# Reviewing a minibinder against a clostridial Hpt domain

The binder covers a mostly helical surface of an Hpt domain-containing protein from Clostridia, where a hydrophobic patch lies among lysine and arginine side chains. All structures and binding effects here are predictions and may be mistaken.

Target: MEKAKLTVAGVNLHSGMERFMNNEGLYETFLLKFPRDLNMERLRQALAEEEASLAFRVAHTLLGIAANLSMESLYEVLRPATEALREGNIALAKKLMPRVEEAYLLIIEALK

Starting binder, 85 residues: SAEEAIERLRRLFDELEELVERLKKGGKGGGFEEKKKEFLSILKRMDDIFDKYDKDLSDEEYNEFMSAILNIFFRFNKIIKAAQQ

The two are predicted to dock like this:
Amino acid sequence: MEKAKLTVAGVNLHSGMERFMNNEGLYETFLLKFPRDLNMERLRQALAEEEASLAFRVAHTLLGIAANLSMESLYEVLRPATEALREGNIALAKKLMPRVEEAYLLIIEALK
Amino acid sequence: SAEEAIERLRRLFDELEELVERLKKGGKGGGFEEKKKEFLSILKRMDDIFDKYDKDLSDEEYNEFMSAILNIFFRFNKIIKAAQQ
Repeated sequence: MEKAKLTVAGVNLHSGMERFMNNEGLYETFLLKFPRDLNMERLRQALAEEEASLAFRVAHTLLGIAANLSMESLYEVLRPATEALREGNIALAKKLMPRVEEAYLLIIEALK
Repeated sequence: SAEEAIERLRRLFDELEELVERLKKGGKGGGFEEKKKEFLSILKRMDDIFDKYDKDLSDEEYNEFMSAILNIFFRFNKIIKAAQQ
């Protein structure tokens, strides 16, 4: 786990450690499992199929994961996309996705 | 098997939910460090199951458990922080 890359990717390691009761091994374990998460791929697919209800549920799940792992940059850009989807506004969500994708990919790269 | 992994994870998740409920009912009674230790122990056992049954779980099943575990972990921490302030 490269802490400098995670910090640049917008992961708040101090906050994450606090959430994991200062158990660094456990926090690292859950961070390293994040690349297996399928919600980003499901979000892409739901948006392409214009399934607003599914896209919202998936985005909301991913938002919760980002919050729990202290992925603050991803959380901040995903939150308005999730709110747009809650209202059924797929067009706005699609406009916001480049920022979401960028934040997500930085995290994935940092966890390699 | 995937069925074994799901059953074991479900039992451990029920233990986490029961622990959170005991924490809420205990309120200001203390024992927070022991409950934190118990919570972390259960999470470790769940992680061991994920590692042991890695290829038996579908990505869907894995995501559902991970999301649920992280959500209950967040709730537990919020209750602890609120009780200590």

The binder's second and third helices meet the target's Phe20, Met21, Leu26, Phe30, Ile65 and Leu69, while its acidic residues pair with target Lys33, Arg36 and Arg42. Each mutant is made from, and compared with, the best design so far, called the parent.

## F74D

With F74D, predicted binding improves. On the binder's third helix, Phe74 lies against target Arg19 and Asn68, whereas Asp74 keeps only Asn68. These polar neighbors may suit a carboxylate better than a ring, although no salt bridge appears in this model. The mutant becomes the parent.

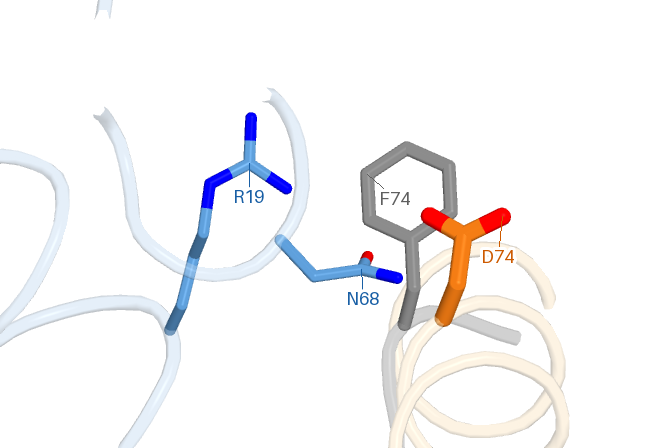
F74D beside target Arg19 and Asn68, with the old side chain gray, the new one orange and target residues blue. Each close-up shows one of several predicted models, with close polar atoms joined by dashes; only those that persist from model to model count as bonds in the text.

## L70Y and F73G

Modelling places L70Y with F73G below the parent. Both sit on the third helix. Tyr70 keeps the leucine's contacts with target Phe30, Ile65 and Asn68 and adds Leu69, but lacks its hydrogen bond to Asn68. Gly73 gives up the ring that covers target Arg19 and Phe20. This pair alone cannot assign the loss, and it is dropped.

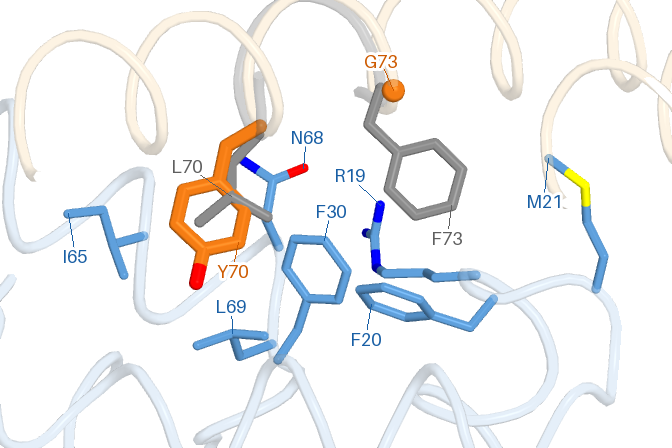
L70Y and F73G with target Arg19, Phe20, Met21, Phe30, Ile65, Asn68 and Leu69.

## K36F and N71Y

The predicted consequence of K36F with N71Y is greatly weakened binding. In the parent, second-helix Lys36 rests against target Met21, and third-helix Asn71 grazes target Asn68. The mutant cannot be placed reliably on the target, so no contacts explain the result. Neither mutation is kept.

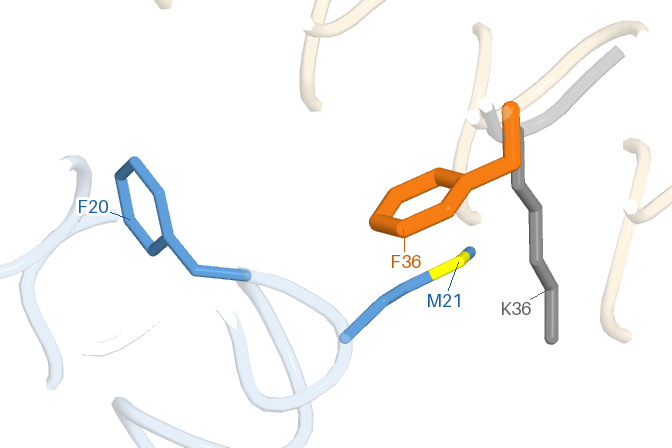
K36F near target Phe20 and Met21.

## L70Y

Against the target, the L70Y form is predicted to outperform the parent. Tyr70 again adds target Leu69 to Phe30, Ile65 and Asn68, probably filling this patch more fully than leucine. Binder Leu40 gains target Phe20 and binder Phe73 gains Asn68, while binder Tyr62 loses Lys33. L70Y is carried forward, and its gain points to F73G as the liability in the earlier pair.

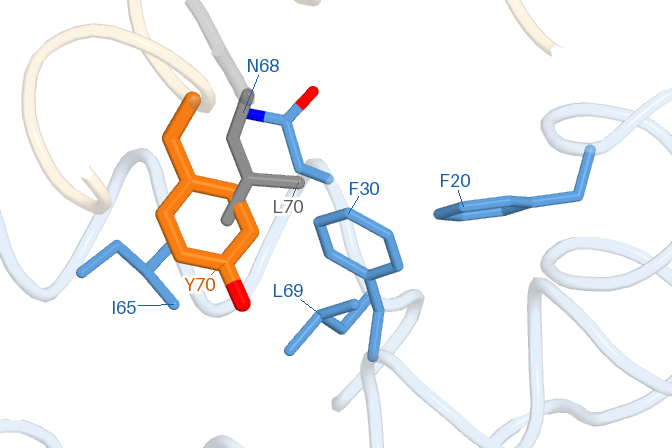
L70Y among target Phe20, Phe30, Ile65, Asn68 and Leu69.

## L43F and E60D

According to the prediction, the L43F and E60D mutant binds less well than the parent. Second-helix Phe43 adds target Thr29 to Leu26 and Phe30. Third-helix Asp60 forms a salt bridge with target Arg42, where glutamate only brushes Leu38. Other contacts shift, with binder Met66 leaving Phe30 and binder Leu40 leaving Phe20. Disturbed packing may outweigh the gains, and both mutations are dropped.

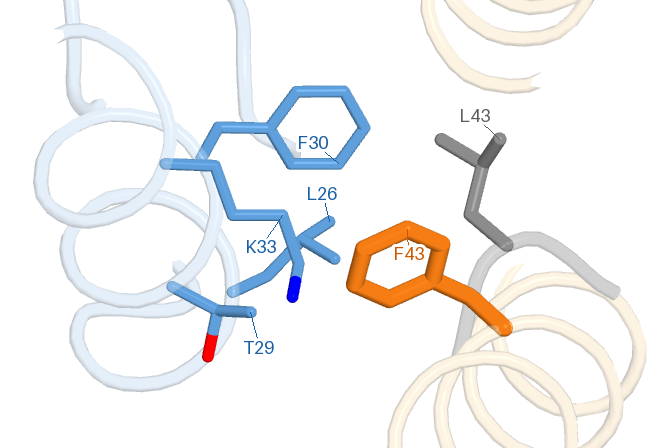
L43F with target Leu26, Thr29, Phe30 and Lys33.

## I69V

I69V, compared with the parent, is predicted to reduce affinity. Either side chain makes only glancing contact with target Phe30, but binder Phe73, one turn along the third helix, loses target Asn68. The extra carbon of isoleucine may help support that ring. Ile69 stays.

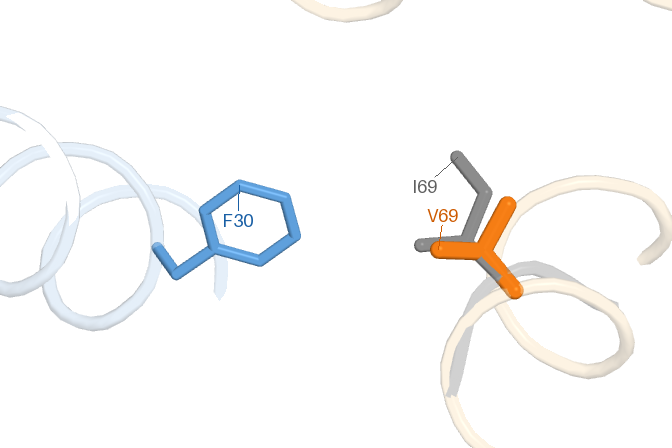
I69V beside target Phe30.

## I6V

With I6V, computed binding holds about steady. The position lies on the binder's first helix, and neither residue engages the target, which probably explains the tolerance. The parent is unchanged.

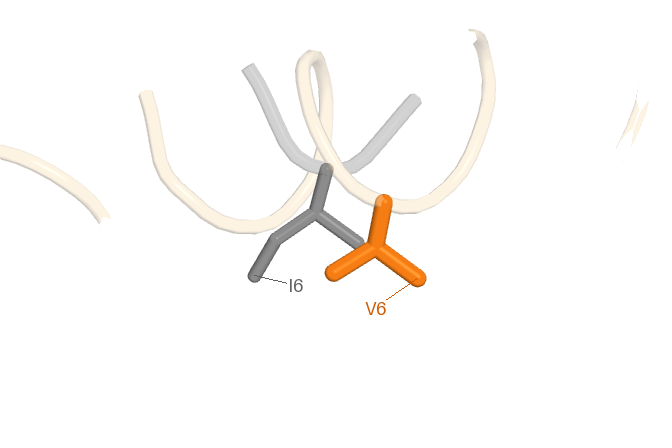
I6V, with no target residue close enough to draw.

## K44M and F50R

Modelling places K44M with F50R far below the parent. On the second helix, Met44 trades the lysine's packing against target Leu26 for light contact with Asn23 and Leu26. Arg50 puts a positive charge beside target Lys33, which Phe50 only skims. Binder Leu40 and Leu43 also lose target Phe20 and Phe30, respectively. Repulsion is plausible, though not isolated, and the pair is discarded.

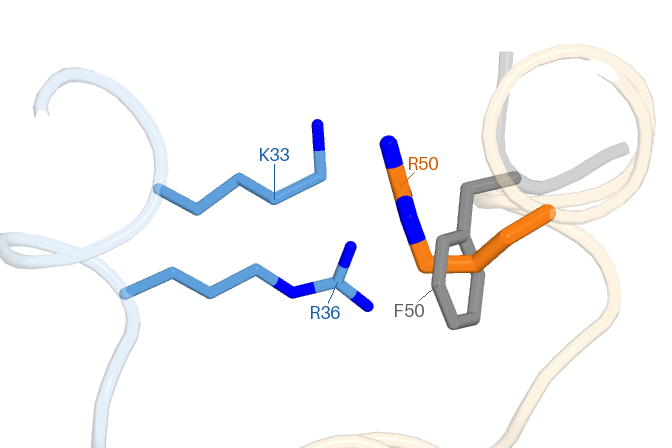
F50R near target Lys33 and Arg36.

## K36R and Y62D

The expected consequence of K36R with Y62D is much weaker binding. Binder Arg36 touches target Met21 as the lysine does. Third-helix Asp62 replaces the tyrosine's packing against target Arg36 with a salt bridge, while binder Asp47 loses its bridge to target Lys33. A new ion pair may be poor compensation for those losses, but either mutation could be responsible. Neither is retained.

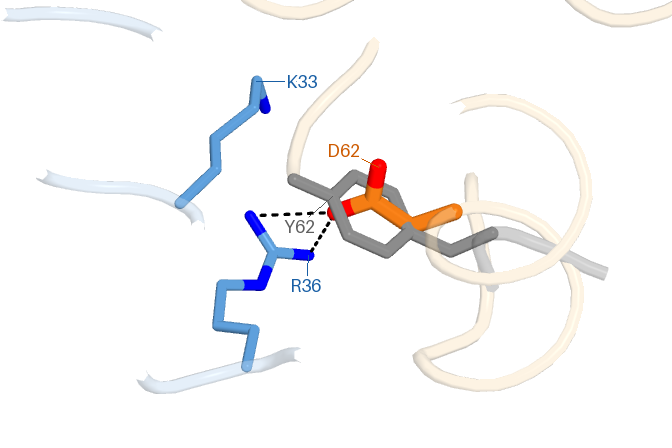
Y62D with target Lys33 and Arg36.

## E64D

Against the target, the E64D form is predicted to perform on a par with the parent. Third-helix Glu64 has no lasting contact, and Asp64 just reaches target Arg42. Binder Asp59 loses its salt bridge to target Arg36 at no evident cost, suggesting that this bridge is dispensable. Glu64 stays.

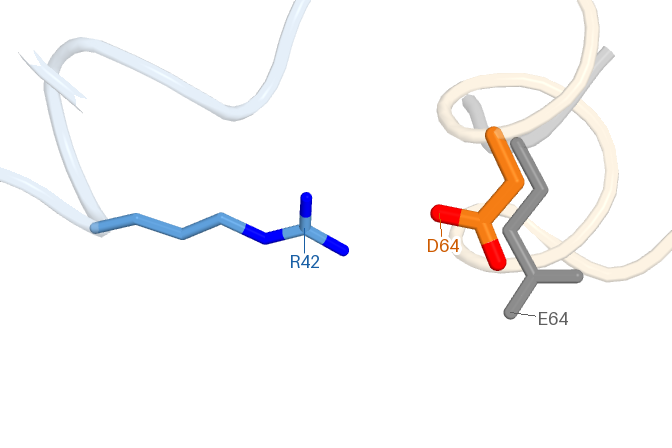
E64D near target Arg42.

## E60Q and Y70E

According to the prediction, the E60Q and Y70E mutant binds far worse than the parent. Gln60 loses a marginal contact with target Leu38. Glu70 keeps target Ile65 and hydrogen-bonds to Asn68, but abandons Phe30 and Leu69. A charge on this hydrophobic patch is the likelier cause, though the two mutations are not separated. Both are dropped.

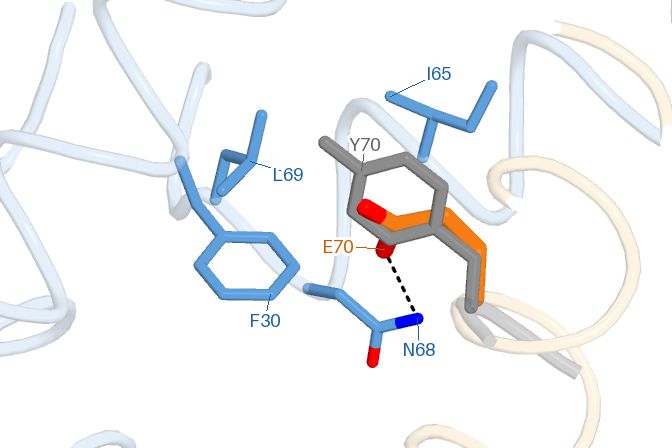
Y70E among target Phe30, Ile65, Asn68 and Leu69.

## D47R

D47R, compared with the parent, is predicted to reduce affinity sharply. Second-helix Asp47 forms a salt bridge with target Lys33, whereas Arg47 lies against Leu26 and Thr29. Binder Asp51 takes over the bridge, yet binder Leu40 and Leu43 lose target Phe20 and Phe30. The long, positive side chain seems to upset both charge pairing and nearby packing. Asp47 remains.

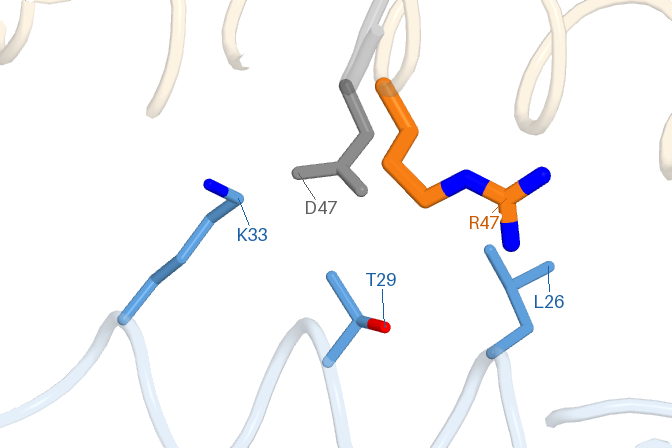
D47R with target Leu26, Thr29 and Lys33.

## D54W

With D54W, predicted binding weakens greatly. Second-helix Asp54 pairs with target Arg36. Trp54 still touches that arginine and makes a backbone hydrogen bond to it, and binder Phe50 gains target Lys33. These contacts apparently cannot replace the salt bridge, so Asp54 is kept.

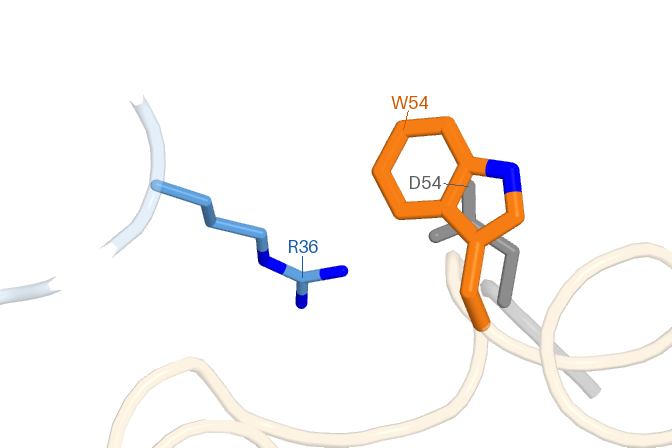
D54W beside target Arg36.

## Y70I

Modelling places Y70I far below the parent. Ile70 retains target Ile65 and Asn68 but loses Phe30 and Leu69, as Glu70 does. Hydrophobicity alone seems insufficient without the reach to span the patch. New contacts from binder Asp51 and Tyr62 to target Lys33 do not rescue the mutant, which is discarded.

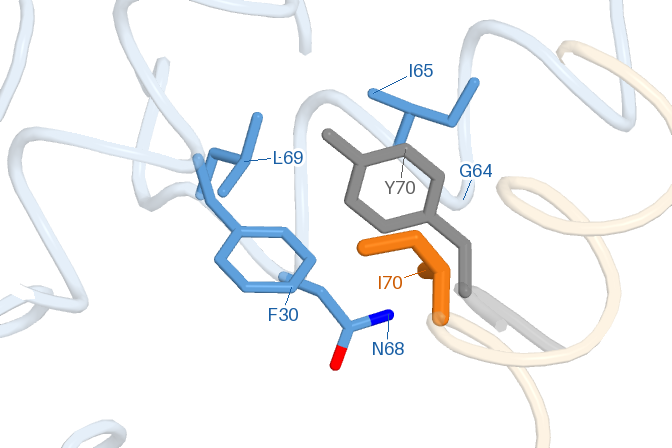
Y70I among target Phe30, Gly64, Ile65, Asn68 and Leu69.

## Y70F

The computed consequence of Y70F is weaker binding, though the drop is smaller than with isoleucine. Phe70 touches the same target residues as tyrosine, and binder Phe73 gains target Arg19. The hydroxyl therefore appears to matter, but the contacts do not show why. Tyr70 stays.

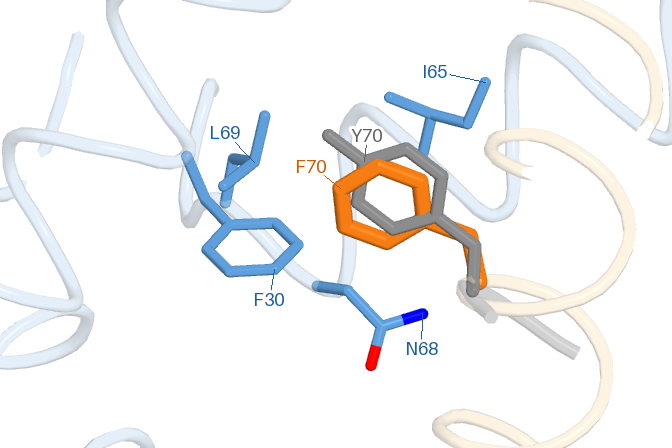
Y70F among target Phe30, Ile65, Asn68 and Leu69.

## L40V and S67T

Against the target, the L40V and S67T form is predicted to outperform the parent. Second-helix Val40 keeps target Met21 and Leu26 but releases Phe20. At third-helix position 67, a faint contact moves from target Asn39 to Thr61. Binder Phe39 gains target Met21, while binder Asp74 forms a salt bridge with target Arg19 and binder Asn77 hydrogen-bonds to that arginine's backbone. The helices may settle more favorably, but neither mutation can be credited alone. Both are kept.

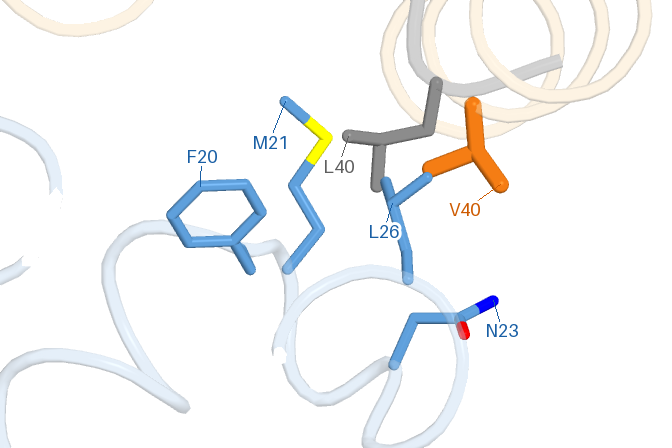
L40V with target Phe20, Met21, Asn23 and Leu26.

## The resulting design

The best design combines L40V, S67T, L70Y and F74D. It is predicted to bind far better than the starting binder, with a confidently modelled interface.

Final sequence: SAEEAIERLRRLFDELEELVERLKKGGKGGGFEEKKKEFVSILKRMDDIFDKYDKDLSDEEYNEFMTAIYNIFDRFNKIIKAAQQ

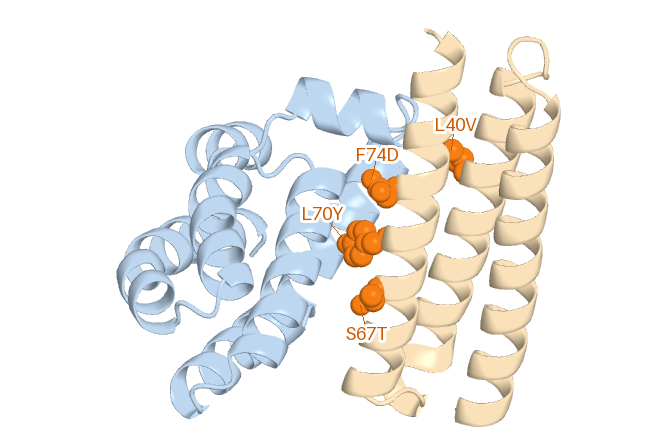
The whole final complex, with the target pale blue, the binder pale orange and side chains that differ from the start as orange spheres.

## What this target wants

The predictions favor a hydrophobic center with acidic edges. Binder position 70 prefers tyrosine, spanning target Phe30, Ile65, Asn68 and Leu69. Binder Phe73 covers target Arg19 and Phe20, and isoleucine does better than valine at 69. Binder Val40, Leu43 and Met66 complete the packing over target Met21, Leu26 and Phe30, although their individual contributions are untested.

Around that center, the models favor aspartates at binder positions 47, 54 and 74, facing target Lys33, Arg36 and Arg19, respectively. Conservative changes at binder positions 6 and 64 make little difference.

The predictions argue against removing the rings at 70 and 73, replacing Asp54 with a bulky neutral residue, or placing positive charge near target Lys33. A new salt bridge or hydrogen bond is no assurance of better predicted binding when established packing is lost along the way.